Designing a helical minibinder for an ESAT-6-like protein

This ESAT-6-like protein from Actinomycetes presents helices rich in leucine, alanine and methionine, with charged residues among them. The chemical problem for a binder is to complement a surface that is both greasy and charged.

Target: MADLYVDEGELQSLSSTLSQRVDHMEAIIDNVPMTSAYLANNWEGEAARAAFNRMRMTEEALRETAEALSRARQLLDEAIRTYEETEQTVSSLWSL

Starting binder, 74 residues: MSEEEREELDELIEEAADLFDFIVRWKRYLRRLYPRDPDPDDDRGREVIEAADKVEEKFKELIEILKEERRAAE

In silico complex, binder last:
């Protein structure tokens, strides 16, 4: 059917689900990098140091993604609020 | 490394790929909301699209890092 009108509830649901999934990934990575950091502190060796560095890079990349997503969500919430006040939805395309 | 770490890495890659598809759909909805007008008050719509583009770029980088880790674990 037509996707011309914006489903405000669907958009908010998509944003909430996205945030929850990012939180899930953070929890998974939190378990793995902490174990790797503990091993790197207690073990000396090129292999242990390389594993620690790889896990740190992965954790940092995910954290940067989560921060970018949080910023995008804040901007989206402000834009939606402004559009609701001006009737910016697709229904104004035909409703006059 | 170990089989357990490999399985967790596979799960991370699968979740990241699902999230990437979700981000693409989310961006598509944002583009329907954002009109291409020069109105000064529409700067917020442009900023939202730019932020969504940045999220997509960062997620691509994350997925590439995870896939390289998986290859190294084989």
């Amino acid at each position: 059917m037509a996707d011309l009108y914006v489903d405000e509830g669907e958009l908010q649901s998509l944003s909430s689900t996205l945030s929850q999934r990012v939180d899930h990934m953070e929890a998974i990575i939190d378990n793995v990098p902490m174990t790797s950091a503990y091993l790197a502190n207690n073990w000396e060796g090129e292999a242990a140091r390389a594993a620690f560095n790889r896990m740190r890079m992965t954790e940092e990349a995910l954290r940067e993604t989560a921060e970018a997503l949080s910023r995008a969500r804040q901007l989206l919430d402000e834009a939606i609020r402004t559009y609701e006040e001006t009737e910016q939805t697709v229904s104004s395309l035909w409703s006059l | 490394m170990s089989e357990e770490e490999r399985e967790e890495l596979d799960e991370l890659i699968e979740e990241a790929a699902d999230l990437f598809d979700f981000i693409v759909r989310w961006k598509r909805y944002l583009r329907r909301l954002y009109p291409r007008d020069p109105d000064p008050d529409d700067d917020r719509g442009r900023e939202v699209i730019e932020a969504a583009d940045k999220v997509e770029e960062k997620f691509k980088e994350l997925i590439e890092i995870l896939k390289e880790e998986r290859r190294a674990a084989e």

All structures and binding outcomes here are computed, not measured. Each variant is made from the working design, the best so far, and compared with it. Swap positions always refer to the binder.

With F to Y at position 22 and V to Y at position 48, does the binder hold the target more or less tightly than the starting design does? Result: Less tightly, by prediction. F22 lies against target L14, T17 and L18, and V48 against target L75. The variant has no reliable pose. Added hydroxyls or bulk may suit these largely nonpolar patches poorly.

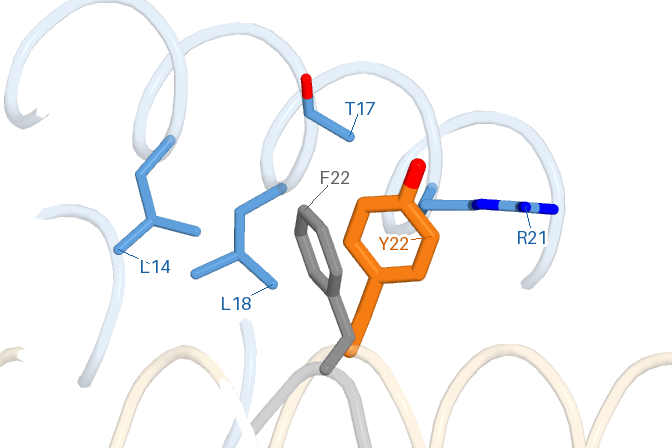
F to Y at position 22 near target L14, T17, L18 and R21, with the old side chain gray, the new orange and target residues blue. The close-ups each come from a single predicted structure, whose polar contacts are dashed; some don't hold up in repeat predictions, and the text doesn't count them.

Do F to R at position 22 and R to P at position 32 damage the interface? Result: Yes, predicted binding suffers. No dependable pose emerges. Arginine brings charge to the target's leucines, while proline gives up a salt bridge to target D3 and may distort the first helix. Either could be responsible.

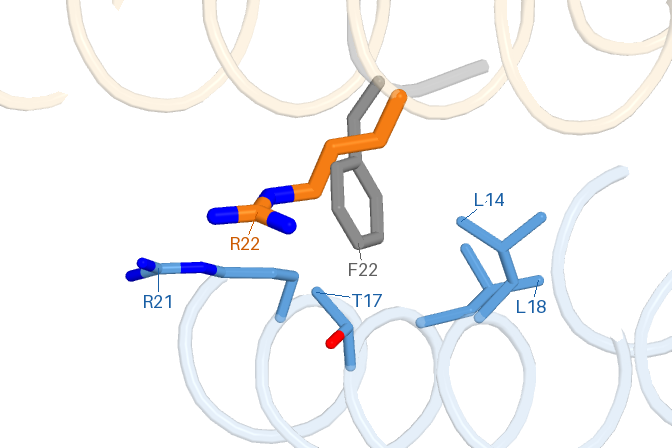
F to R at position 22, with target L14, T17, L18 and R21.

Are V to L at position 48 and E to F at position 69 a help or a hindrance? Result: Neither, in the model. L48 reaches target A72 and L76 as well as L75. F69 trades a salt bridge with target R54 for packing against A51, R54 and M55. Gains and losses may cancel, and neither swap is kept.

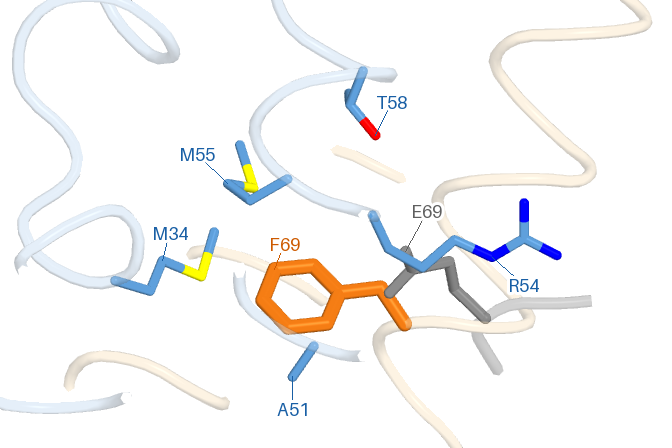
E to F at position 69, near target A51, R54 and M55.

Is L to Q at position 30 worth synthesizing for tighter binding? Result: No, it is predicted to bind worse. L30 rests on target L76, and with glutamine the binder cannot be placed confidently. A polar amide is probably a poor partner for that leucine.

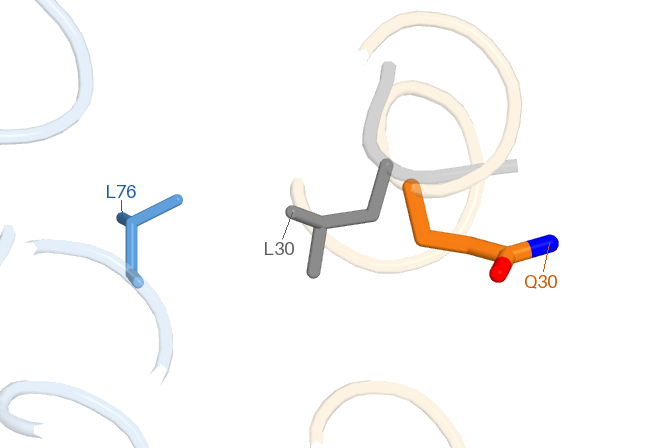
L to Q at position 30, beside target L76.

How does a variant with L to D at position 12 and L to Q at position 30 compare with the working design? Result: It binds worse, as modelled. The pose is again uncertain. Aspartate puts charge where L12 covers target M25, I28 and I29, but Q30 is unfavorable alone, so the aspartate's share is unknown.

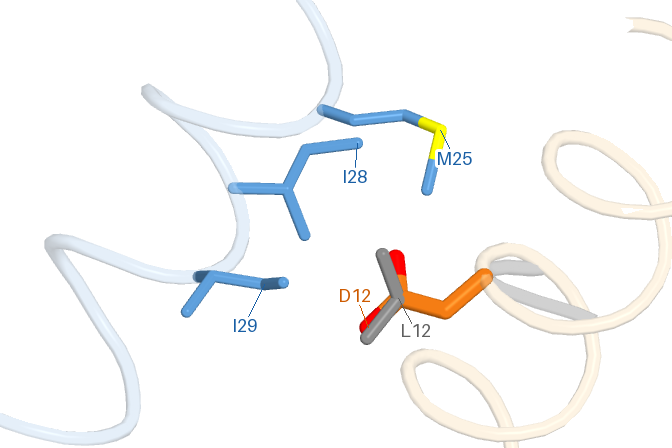
L to D at position 12, overlaid on the earlier pose with target M25, I28 and I29.

Do L to F at position 19 and F to W at position 22 harm the interface? Result: No, predicted binding benefits. F19 keeps target R21 and exchanges M25 for L69. W22 keeps target T17 and L18 and exchanges L14 for R21, while binder L30 picks up L14. The larger rings may cover the surface more fully. Both swaps enter the working design.

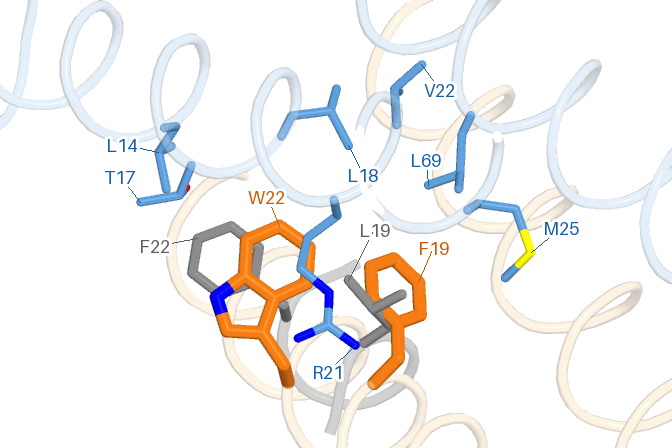
L to F at position 19 and F to W at position 22, near target T17, L18, R21 and L69.

What is the verdict on K to Q at position 58? Result: A predicted hindrance. K58, on the second helix, packs against target E64 and T65 and forms a salt bridge with E64. Neutral glutamine only grazes them and A61, and the binder shifts, suggesting that the charge pair helps position it.

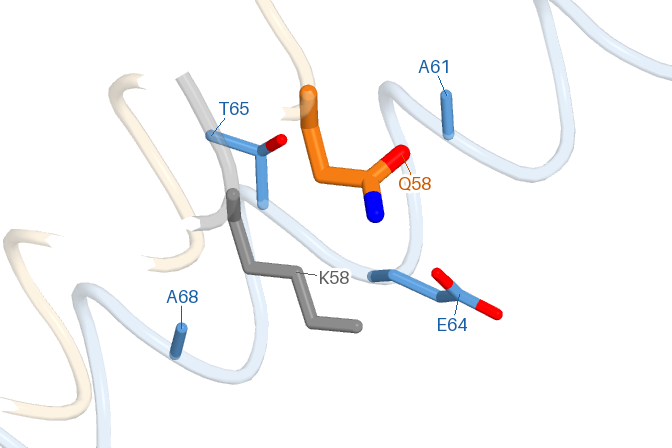
K to Q at position 58, with target A61, E64, T65 and A68.

Is D to V at position 39 worth making? Result: Yes, computed binding improves. Neither residue touches the target steadily from this loop position, so direct contacts do not explain the gain. Elsewhere, binder L12 reaches target V32, and binder W26 and R44 gain hydrogen bonds to target T17 and T82, respectively. V39 is carried forward.

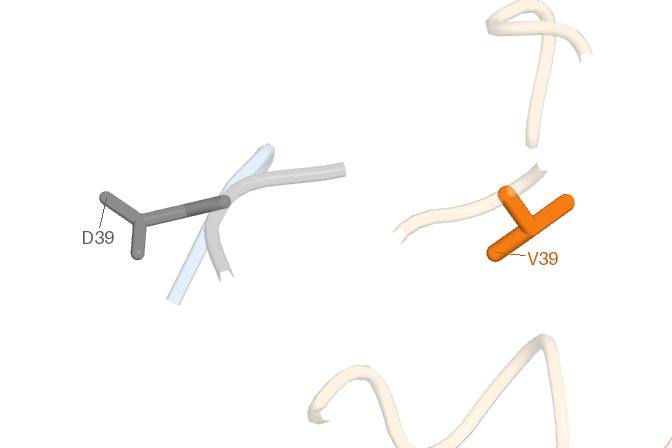
D to V at position 39, with the old binder overlaid on the new pose and no target residue close enough to draw.

Does W to L at position 26 tighten or loosen the binder's hold on the target? Result: It loosens it greatly, by prediction. W26 packs against target L14, L18 and L76 and hydrogen bonds to T17 and the L14 backbone. Leucine retains only the L14 packing, and the pose moves. Greasiness alone seems insufficient without tryptophan's breadth and polar contacts.

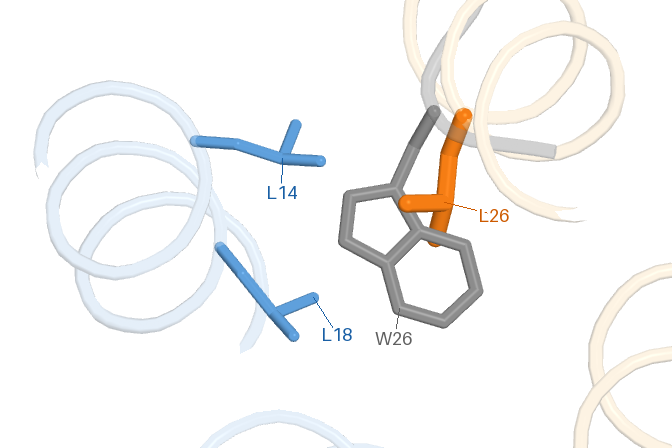
W to L at position 26 near target L14 and L18, with the old binder overlaid on the new pose.

Do E to I at position 15 and Y to L at position 29 damage the interface? Result: No, binding is expected to improve. I15 gives up a hydrogen bond to target H24 and only brushes I28, while L29 meets target L14 as tyrosine did. These contacts hardly explain the gain, though binder F19, W22 and E69 add packing. Both swaps stay.

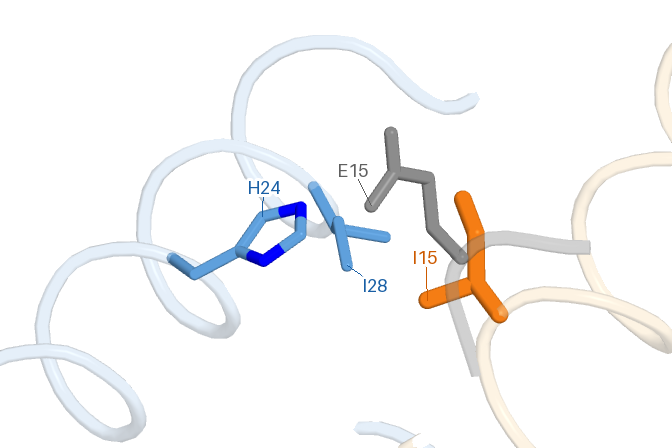
E to I at position 15, with target H24 and I28.

Do L to Q at position 30 and D to I at position 42 help or hinder? Result: They are a large predicted hindrance. No trustworthy pose remains. L30 now sits on target L14, whereas D42, in the loop, has no steady partner. Given its earlier showing alone, glutamine is the likelier cause.

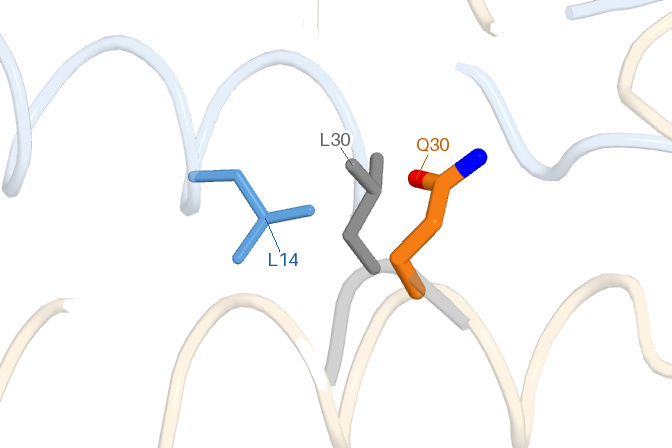
L to Q at position 30, overlaid on the earlier pose beside target L14.

Does V to T at position 55 merit synthesis? Result: Probably not; predicted binding looks unchanged. Threonine has nearly valine's shape, keeps the packing on target A68 and L69, and hydrogen bonds to the A68 backbone. That bond may just repay the cost of burying a hydroxyl. V55 stays.

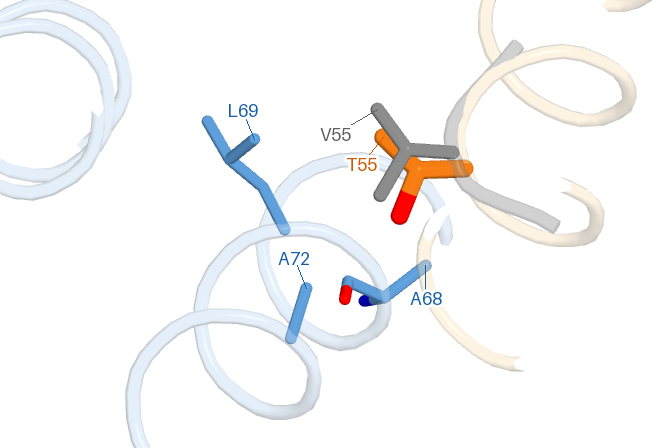
V to T at position 55, with target A68, L69 and A72.

Do P to V at position 35 and A to R at position 51 strengthen or weaken binding? Result: They greatly weaken predicted binding. The pose becomes unreliable. Binder A51 sits against target A72, probably leaving little room for arginine. P35 has no steady target contact, but replacing it could alter the loop.

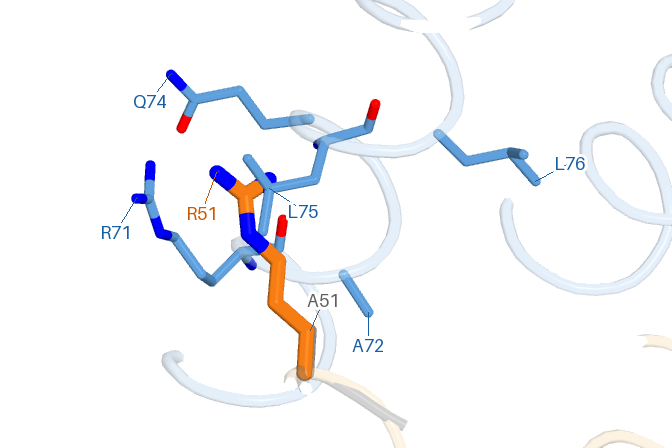
A to R at position 51, overlaid on the earlier pose near target R71, A72 and L75.

Is the interface harmed by L to F at position 29, P to T at position 35 and L to K at position 62? Result: Yes, predicted binding suffers badly. The model finds no convincing arrangement. Lysine brings charge to where leucine packs against target A61 and L62, a plausible cause. The ring replacing L29 by target L14, or the loop swap, could also contribute.

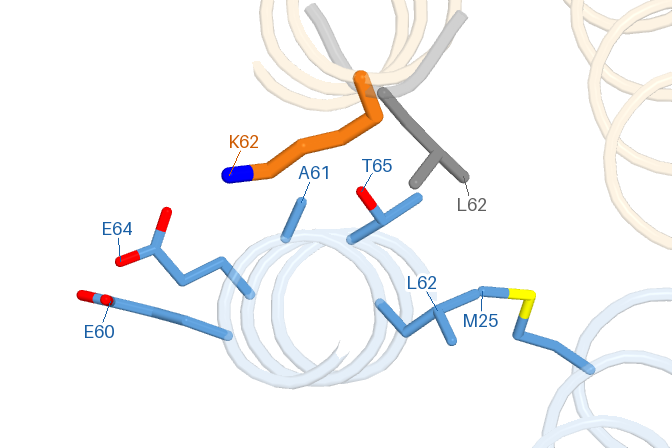
L to K at position 62, overlaid on the earlier pose near target A61, L62 and T65.

What is the verdict on K to Q at position 58 in the present working design? Result: A large hindrance, as computed. K58 here pairs with target E64, packs on T65 and makes a backbone hydrogen bond with it. Glutamine leaves no credible pose, again pointing to the salt bridge.

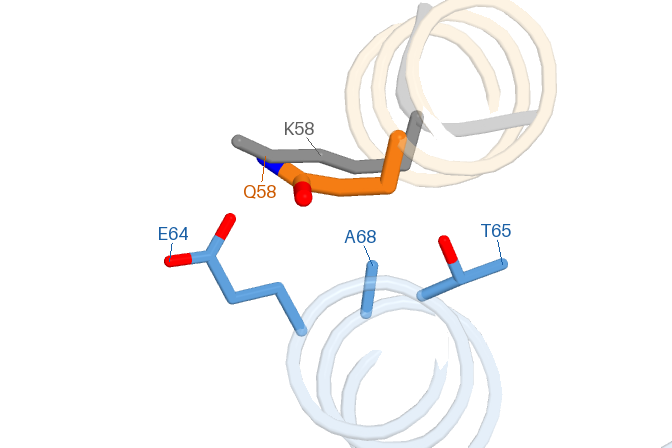
K to Q at position 58, overlaid on the earlier pose with target E64, T65 and A68.

Is a variant with L to Y at position 12 and E to D at position 69 worth making? Result: Probably not; modelled binding is about equal. L12 only skims target I28 and V32, and tyrosine settles on V32. Aspartate preserves glutamate's packing on target R54 and hydrogen bond to T58. Neither swap is adopted.

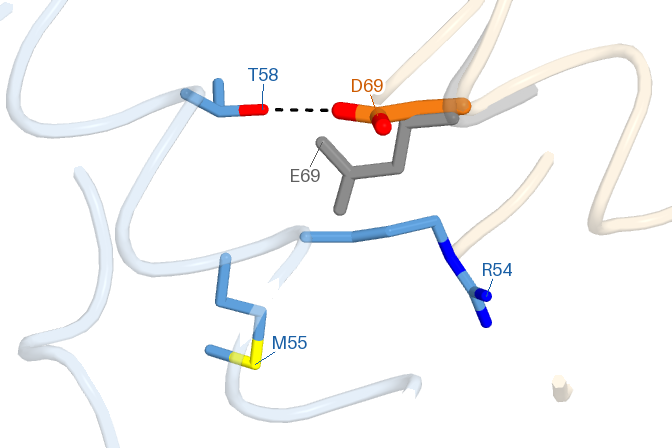
E to D at position 69, with target R54, M55 and T58.

With F to E at position 19 and V to M at position 55, how does binding compare with that of the working design? Result: It is far worse, in the prediction. E19 forms a salt bridge with target R21 but loses the ring's contacts with H24, M25, I28 and L69, and binder D18 loses its own bridge to R21. Binder M55 exchanges target A68 for L18. Competition for R21 or crowding by methionine could be responsible.

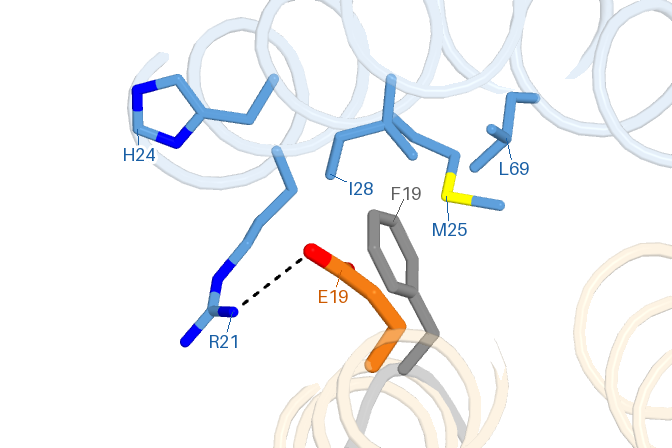
F to E at position 19, with target R21, H24, M25, I28 and L69.

Do F to N at position 19, L to R at position 29 and E to F at position 69 damage the interface? Result: No, predicted binding benefits. N19 gives up most of the ring's packing but hydrogen bonds to target R21. R29 still lies on target L14, adding a salt bridge to E10 and a hydrogen bond to S13. F69 keeps target R54 and trades the T58 hydrogen bond for packing on M55. All are kept, though none can be credited alone.

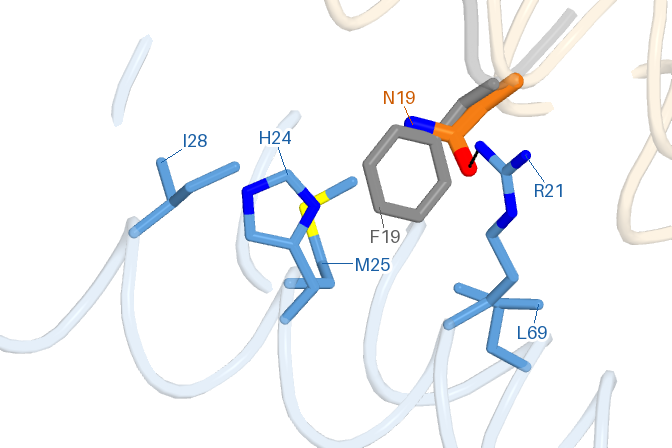
F to N at position 19, with target R21, H24, M25, I28 and L69.

This variant is the best overall and is predicted to bind far better than the start. It carries I15, N19, W22, R29, V39 and F69.

Final binder: MSEEEREELDELIEIAADNFDWIVRWKRRLRRLYPRDPVPDDDRGREVIEAADKVEEKFKELIEILKEFRRAAE

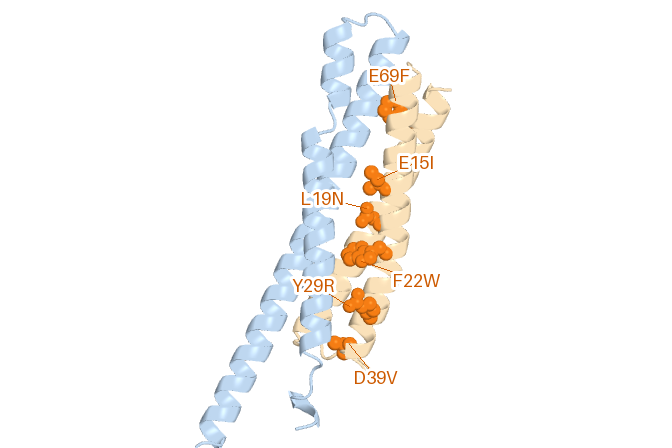
The final complex, with the target pale blue, the binder pale orange and side chains that differ from the start as orange spheres.

The predictions favor a nonpolar core with matched charges around it. Single swaps give the clearest support to binder W26 across target L14, L18 and L76, nonpolar L30 by target L14, and positive K58 opposite target E64. They also favor valine over aspartate at loop position 39, for unclear reasons.

Combined swaps more tentatively favor a large aromatic at 22, small alanine at 51 and leucine at 62. Neutral N19 suits target R21, and R29 suits target E10 and S13. Position 55 accepts compact valine or threonine, while 69 tolerates an acid or an aromatic ring.

The predictions argue against shrinking W26, making position 30 polar or neutralizing K58. Be wary of charge at 22, 51 or 62, and of assuming that a new salt bridge will improve predicted binding when it comes at the expense of other contacts.